# Fitting a nanobody to an F420-dependent oxidoreductase

The surface covered by this nanobody was built mainly from two stretches of the target, each running from a helix into a loop, with a lysine from a third loop alongside. It mixed acidic, polar and hydrophobic side chains. The target was a TIGR03618 family F420-dependent PPOX class oxidoreductase from Actinomycetes.

Target sequence: MSVEFTAAVASILDAPEFATLATLQPDGQPQLSVVWLARDGDDLLMSTVKGRQKHRNLGRDPRATVLVYPKANPYSYVEVRGTVTMTEEGGRELIDRLNLQYTGGDRYTMDDGSDNVRVVIRLTPSKVIAL

Starting nanobody (VHH): QVQLVESGGALVQPGGSLRLSCAASGFTTPIYAVRWYRQAPGKEREWVAGMAVFNGITSYEDSVKGRFTISRDDARNTVYLQMNSLKPEDTAVYYCNVWNNRDYWGQGTQVTVSS

The predicted pose of the binder on its target:
């Protein structure tokens, strides 16, 4: 059973603010990073590179939390808790989409010349907390 | 009904300037990004400039950087492309694009740079 976003929550999730993603280290300590966020219906999409700490953490423990808020009013924050699935398929398409939404650029170029493998993080919400 | 209407395309001499406009209407959801593309005869459509609407960050294709400026008038829901120092290779049909989790395209406006 998926959790649906209210119109107010969806507005915050869709206004491409920078989000904070929390994953769990092997010892249970949260690891935080800043991510670009896109919504796919009731799911959240984020991009990582194969082998980064958040990718390794989510491979071991798929629980994740995302915090996002409007820069103009950070007290209107949204916390989304859920579980993650990951795939390499569609990774290039996603990072290009995120780059467009956050920078206006047609293509994400910062991976050019690297061996980076883009991974789609799909978070399925189990709980949404909004103030 | 979503509509994008470009205008401002013209014949201009090399070194001249033009401002293209794209009037957007009928959107019931937020616009996330706006872009300009161009297509020269016999070539594929290519990206020229883009703006992330929420934060105003702009990006440009290398060959137009420093010459072209994308901007937006929120009150009129209109996107502009200011084109300076025009060159013959800028000759193309220019298309407005709006992204709100879907692509919306205008019909295009012709820019011709010729002496």
């Amino acid at each position: 059973m998926s959790v649906e976003f209210t119109a107010a929550v969806a507005s915050i999730l869709d206004a491409p603010e920078f989000a904070t993603l929390a994953t769990l280290q092997p010892d249970g300590q949260p690891q935080l990073s800043v991510v670009w966020l896109a919504r796919d219906g009731d799911d959240l999409l984020m991009s990582t590179v194969k082998g980064r700490q958040k990718h390794r953490n989510l491979g071991r423990d798929p629980r994740a939390t995302v915090l996002v808020y409007p820069k103009a009013n950070p007290y209107s924050y949204v916390e989304v808790r859920g579980t993650v699935t990951m795939t390499e398929e569609g990774g290039r398409e996603l990072i290009d989409r995120l780059n467009l939404q956050y920078t206006g650029g047609d293509r994400y170029t910062m991976d050019d010349g690297s061996d980076n493998v883009r991974v789609v993080i799909r978070l399925t919400p189990s709980k949404v907390i909004a103030l | 009904q979503v509509q994008l209407v470009e205008s401002g395309g013209a014949l201009v001499q090399p070194g001249g300037s033009l401002r293209l406009s794209c009037a957007a209407s009928g959107f019931t959801t937020p616009i996330y990004a706006v872009r300009w593309y161009r297509q020269a005869p016999g070539k594929e459509r290519e990206w020229v400039a883009g703006m992330a609407v929420f934060n105003g960050i702009t990006s440009y294709e290398d060959s137009v950087k420093g010459r072209f400026t994308i901007s937006r008038d929120d009150a009129r829901n209109t996107v502009y492309l200011q084109m300076n120092s025009l060159k013959p290779e800028d000759t193309a049909v220019y298309y407005c694009n709006v992204w709100n989790n879907r692509d919306y395209w205008g019909q295009g406006t012709q820019v011709t740079v010729s002496s």

Residues are numbered sequentially along each chain, not by an antibody scheme. On the target, the two stretches were Asp14 to Phe18 and Leu100 to Asp106, and the lysine was Lys71.

Every structure and binding outcome here was predicted by computer, and none was measured. Each candidate was made from the best design so far, called the parent, and compared with it.

## 1. Phe54→Val

Phe54→Val, in the binder's CDR2 loop, reduced predicted binding. Neither the starting design nor this candidate could be placed reliably on the target, so contacts could not explain the cost of the smaller side chain.

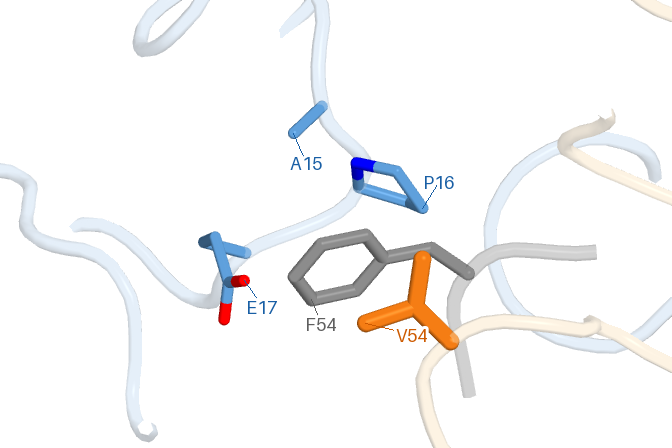
Phe54→Val, with the old side chain in gray, the new one in orange, and target residues Ala15, Pro16 and Glu17 in blue. These views use one predicted model apiece and draw its polar contacts as dashes; the text counts only contacts that most of the models share.

## 2. Tyr32→Arg and Asn101→Thr

Tyr32→Arg in CDR1 and Asn101→Thr in CDR3 were together computed to be unfavorable. The pair added a positive charge and exchanged an amide for a hydroxyl, but the binder's position stayed uncertain and no structural reason emerged.

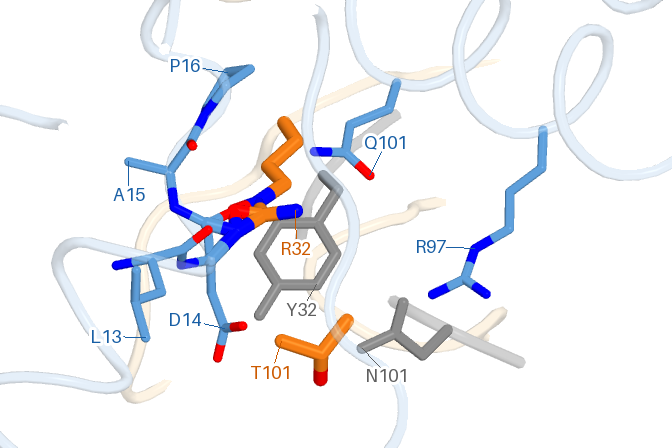
Tyr32→Arg and Asn101→Thr, with target Leu13 to Pro16, Arg97 and Gln101.

## 3. Trp99→Tyr

The CDR3 edit Trp99→Tyr was predicted to be deleterious. With the smaller aromatic ring there was still no dependable interface to interpret, and the starting design remained the parent.

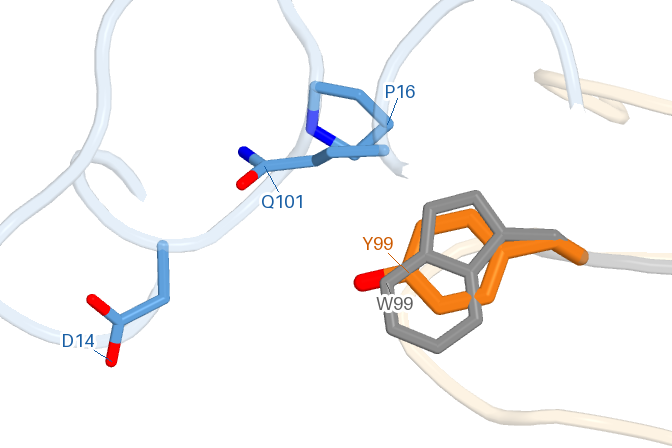
Trp99→Tyr, with the old binder overlaid on the new pose beside target Asp14, Pro16 and Gln101.

## 4. Tyr32→Lys and Phe54→Val

Combining Tyr32→Lys with Phe54→Val improved predicted binding. The binder now took up a well-defined position, with Lys32 lying against target Gln101 and Val54 against target Pro16, a natural partner for a compact hydrophobic side chain.

Val54 alone had been unfavorable in candidate 1, so adding Lys32 made the difference, although whether it needed Val54 was untested. Both edits were carried forward.

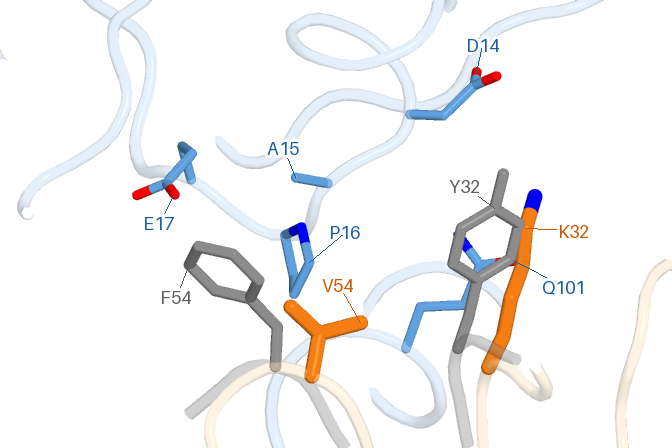
Tyr32→Lys and Phe54→Val, with target Asp14 to Glu17 and Gln101.

## 5. Asn55→Arg and Trp99→Tyr

Asn55→Arg and Trp99→Tyr were jointly predicted to boost binding. In CDR2, Asn55 had hydrogen-bonded to the backbone of target Tyr102, whereas the longer Arg55 rested against the target's aromatic Phe18 and Tyr102. Trp99 had contacted target Arg97, Leu100 and Gln101, with a hydrogen bond to Gln101. Tyr99 stayed against Leu100 and Gln101 but hydrogen-bonded to Arg97.

Trp99→Tyr had been unfavorable in the starting design, so either Arg55 supplied the gain or tyrosine suited the new setting better. This candidate became the parent.

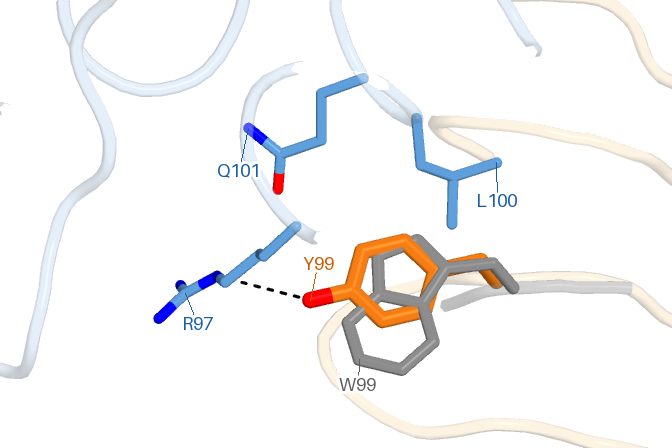
Trp99→Tyr, with target Arg97, Leu100 and Gln101.

## 6. Lys32→Trp and Ala33→Gly

With Lys32→Trp and Ala33→Gly in CDR1, predicted binding was sharply reduced. In the parent, Lys32 had only grazed target Asp14 and Gln101, while Ala33 sat against Leu100. The candidate had no reliable placement. Added bulk at 32 or the missing methyl group at 33 could have been responsible.

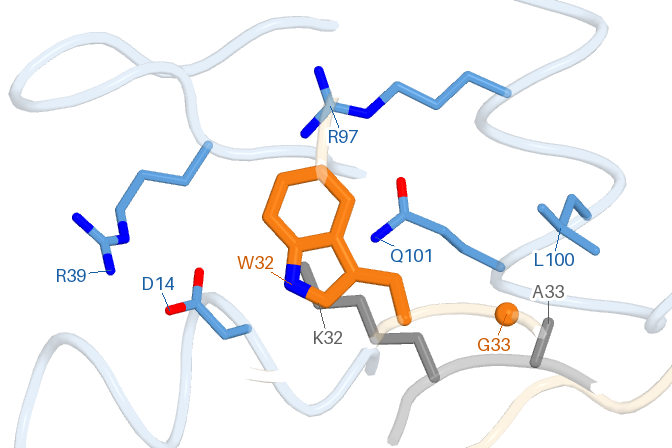
Lys32→Trp and Ala33→Gly, with target Asp14, Arg39, Arg97, Leu100 and Gln101.

## 7. Ala52→Gly

Ala52→Gly, in CDR2, greatly improved predicted binding. Ala52 had pressed against target Tyr102 and Thr103, while Gly52 only skimmed the stretch from Gln101 to Gly104.

The gains appeared elsewhere. Binder Met51 formed a backbone-to-backbone hydrogen bond with target Thr103, framework Trp47 hydrogen-bonded to the backbone of target Gly104, and binder Arg35 came up against that same glycine. In exchange, Arg55 lost its contact with target Tyr102, and Tyr99 its contact with Gln101.

The alanine's methyl group had probably acted as a spacer, holding the two backbones too far apart to bond. Gly52 was kept in the new parent.

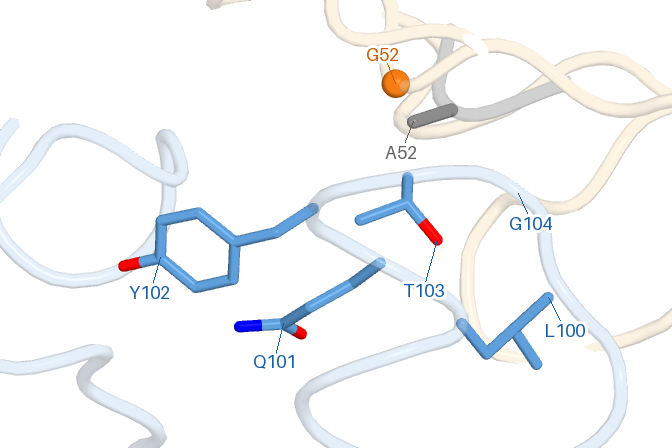
Ala52→Gly, with target Leu100 to Gly104.

## 8. Arg35→Lys and Tyr99→Lys

The pair Arg35→Lys and Tyr99→Lys was computed to be strongly unfavorable. Arg35 had formed a salt bridge with target Asp106 while touching Leu100 and Gly104, and Tyr99 had also leaned on Leu100. The candidate lost its defined position.

Lysine keeps arginine's charge but lacks its reach and broad hydrogen-bonding group, and it is a poor substitute for a ring beside leucine. Either change might explain the loss.

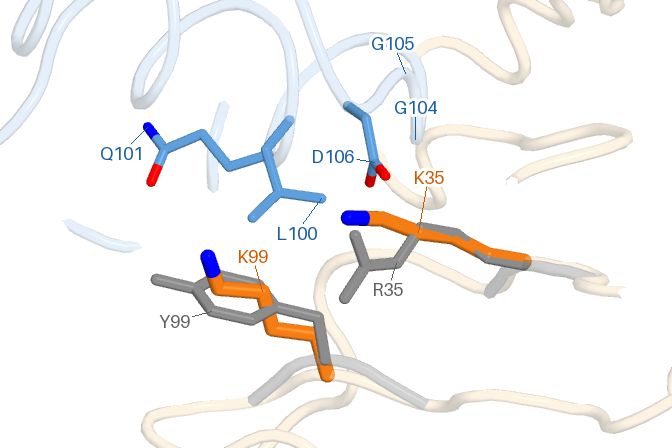
Arg35→Lys and Tyr99→Lys, overlaid on the parent's pose, with target Leu100, Gln101 and Gly104 to Asp106.

## 9. Gly50→Arg and Gly52→Leu

Gly50→Arg with Gly52→Leu was predicted to diminish binding severely. Both CDR2 glycines had lightly touched target Thr103 and Gly104, and no trustworthy complex was found once they were replaced. There was probably no room for two large side chains where the backbones ran so close.

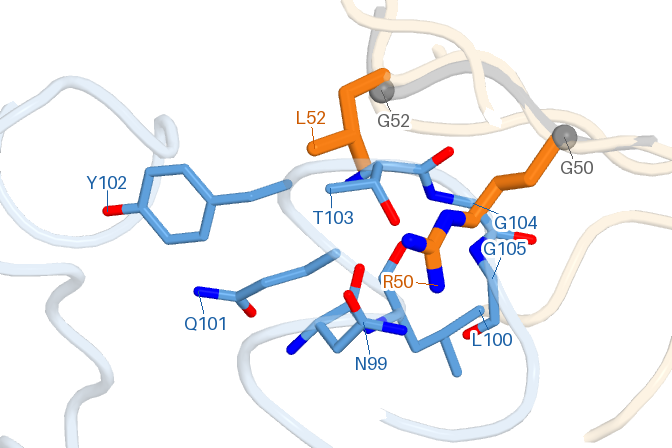
Gly50→Arg and Gly52→Leu, overlaid on the parent's pose, with target Asn99 to Gly105.

## 10. Ala33→Trp

On its own, Ala33→Trp greatly reduced predicted binding. Ala33 had made only slight contact with target Leu100, Gln101 and Gly104, and tryptophan left the binder's placement uncertain. Slight contact need not mean spare room, and the large indole ring probably could not fit.

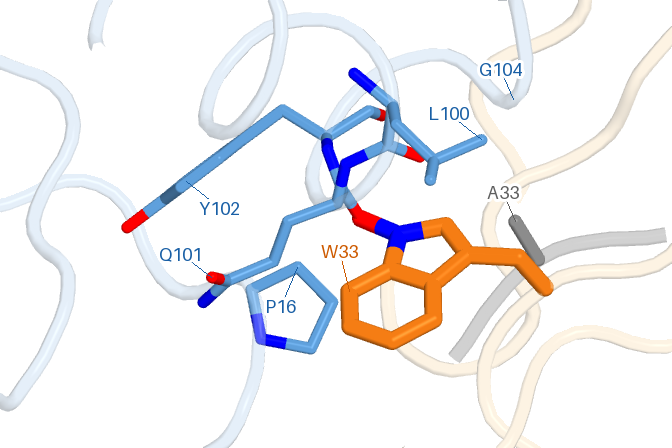
Ala33→Trp, with target Pro16, Leu100 to Tyr102 and Gly104.

## 11. Lys32→Ser and Arg35→Gln

Lys32→Ser plus Arg35→Gln was predicted to be highly deleterious. Two positive charges were removed, and the model no longer settled on an interface. Lys32 had merely brushed target Asp14, Pro16 and Gln101, so losing Arg35's salt bridge to Asp106 seemed the likelier cause, though the edits were not separated.

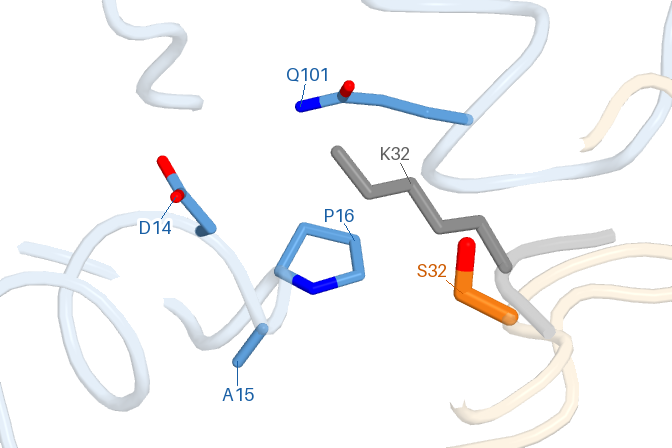
Lys32→Ser, overlaid on the parent's pose, with target Asp14 to Pro16 and Gln101.

## 12. Ala33→Val and Gly50→Ser

After Ala33→Val and Gly50→Ser, predicted binding was much reduced. Both parent residues had sat at the edge of contact with target Gly104 and nearby residues, and the candidate could not be positioned with confidence. Even these modest additions apparently crowded at least one of the two sites.

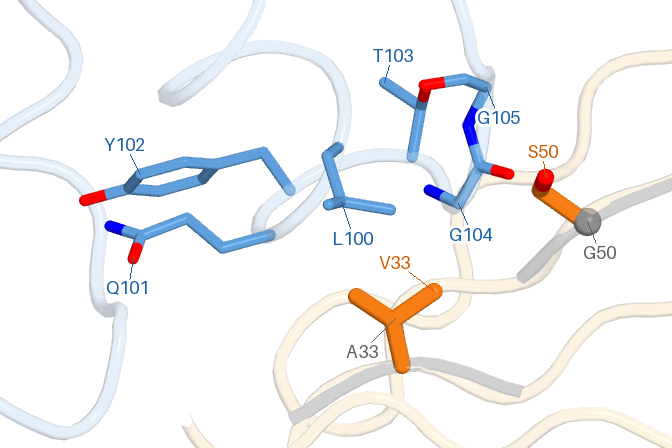
Ala33→Val and Gly50→Ser, overlaid on the parent's pose, with target Leu100 to Gly105.

## 13. Arg35→Lys and Gly52→Val

Arg35→Lys and Gly52→Val together were computed to be very unfavorable, and left no clear binding arrangement. Branched valine put more bulk at 52 than the earlier alanine had, plausibly pushing CDR2 away from target Thr103. Lysine may also have reached target Asp106 less well than arginine.

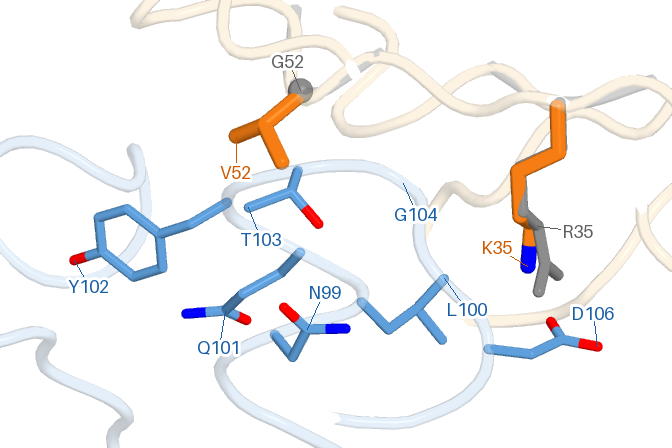
Arg35→Lys and Gly52→Val, overlaid on the parent's pose, with target Asn99 to Gly104 and Asp106.

## 14. Val54→Asn and Arg55→Val

Val54→Asn and Arg55→Val left predicted binding essentially unchanged. Val54 had lain across target Ala15, Pro16 and Glu17, while Asn54 stayed against Ala15 and hydrogen-bonded to the backbone of Ala15 and Pro16.

Arg55 had formed a salt bridge with target Glu17 and touched Phe18 and Lys71, which put it close to that lysine's like charge. Val55 gave up both the attraction and the repulsion, settling against Glu17, Phe18 and Tyr102. These trades may have cancelled out, and the parent was retained.

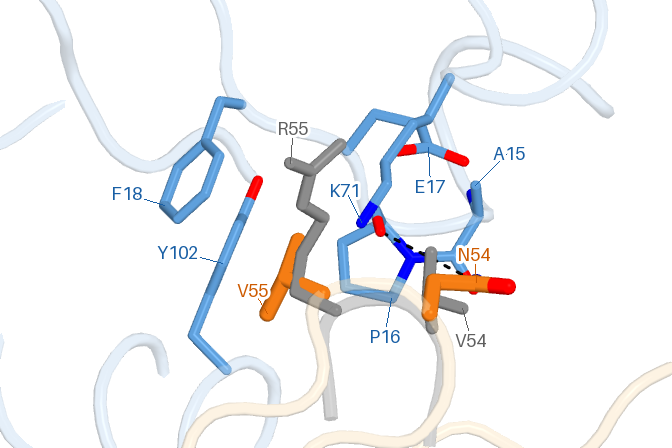
Val54→Asn and Arg55→Val, with target Ala15 to Phe18, Lys71 and Tyr102.

## 15. Arg35→Asn and Arg55→Leu

Arg35→Asn paired with Arg55→Leu was predicted to diminish binding steeply. The neutral replacements could not form the parent's salt bridges to target Asp106 and Glu17, and the binder's position became unreliable. Since position 55 had accepted a hydrophobic residue in candidate 14, suspicion fell mainly on the loss of Arg35.

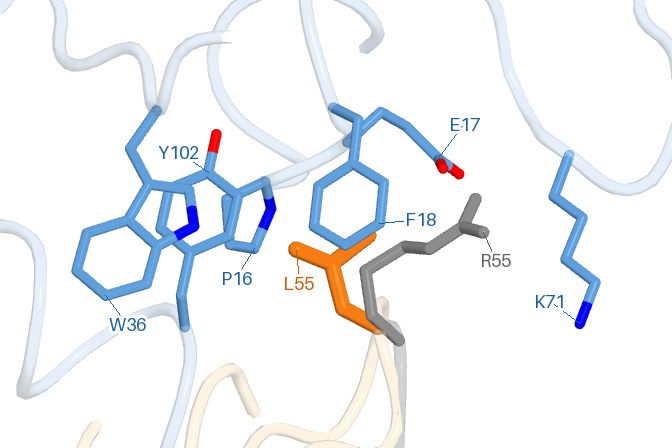
Arg55→Leu, overlaid on the parent's pose, with target Pro16 to Phe18, Trp36, Lys71 and Tyr102.

## 16. Gly52→Pro

The single edit Gly52→Pro was predicted to be strongly deleterious. Glycine's light contact with target Gln101 to Gly104 gave way to an ill-defined complex. Proline adds bulk and restricts the backbone, and either effect could have disrupted the neighboring hydrogen bond between binder Met51 and target Thr103.

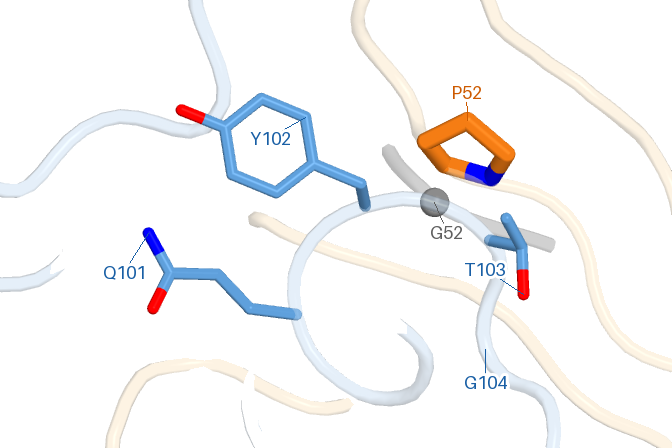
Gly52→Pro, with target Gln101 to Gly104.

## 17. Arg55→Phe and Tyr99→Asn

Arg55→Phe and Tyr99→Asn reduced predicted binding by a wide margin. Phe55 lay against target Glu17, Phe18 and Lys71 without the salt bridge, Asn99 still met Leu100, and binder Val54 gained a contact with Lys71.

The contacts did not fully explain so large a drop. Candidate 14 had tolerated losing the same salt bridge, so perhaps asparagine covered Leu100 poorly, or the rigid phenyl ring fitted less well than valine.

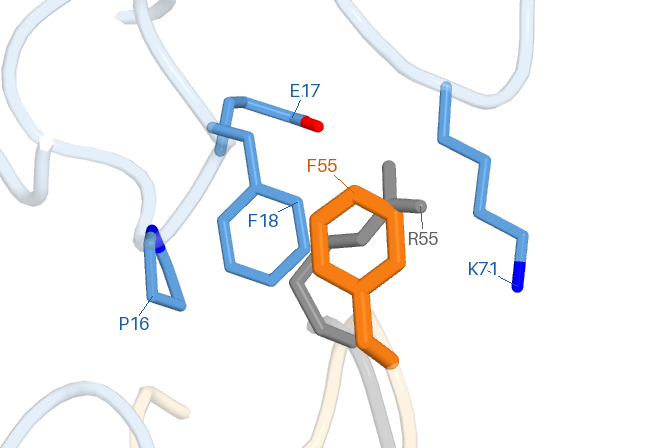
Arg55→Phe, with target Pro16, Glu17, Phe18 and Lys71.

## The final design

Candidate 7 was the best design overall, carrying Tyr32→Lys, Ala52→Gly, Phe54→Val, Asn55→Arg and Trp99→Tyr. Its predicted binding was greatly improved over the start, and its interface was modelled with confidence.

Final sequence: QVQLVESGGALVQPGGSLRLSCAASGFTTPIKAVRWYRQAPGKEREWVAGMGVVRGITSYEDSVKGRFTISRDDARNTVYLQMNSLKPEDTAVYYCNVYNNRDYWGQGTQVTVSS

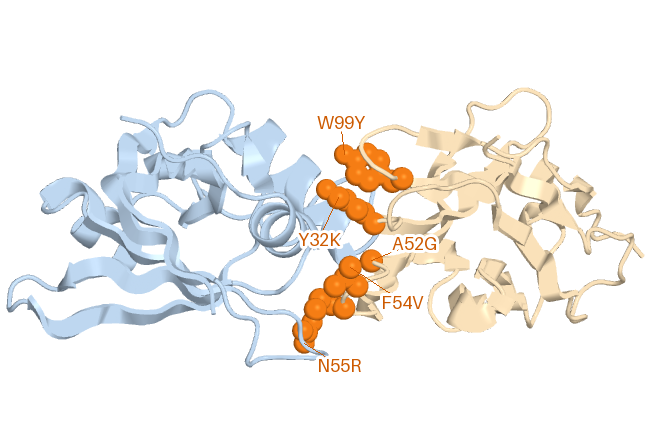
The final complex, with the target in pale blue, the binder in pale orange, and side chains that differ from the start as orange spheres.

## What this target wants from a binder

Above all, the predictions favored a close approach to the target's Thr103 to Asp106 segment. Binder Trp47, Met51 and Ser59 hydrogen-bonded to its backbone, Ile57 lay against target Thr103 and Phe18, and Arg35 and Tyr37 held Asp106 through a salt bridge and a hydrogen bond. That fit went with glycine at binder positions 50 and 52 and alanine at 33.

Elsewhere, the favored binder had lysine at 32 and tyrosine at 99, the latter against target Leu100, though both entered in paired edits. Positions 54 and 55, facing target Ala15 to Phe18, allowed some choice: valine followed by arginine and asparagine followed by valine fared about equally.

The predictions argued against added bulk at binder positions 33 and 52, and probably at 50. They also argued against replacing Arg35, since every candidate that did so lost much predicted binding, although each carried a second edit.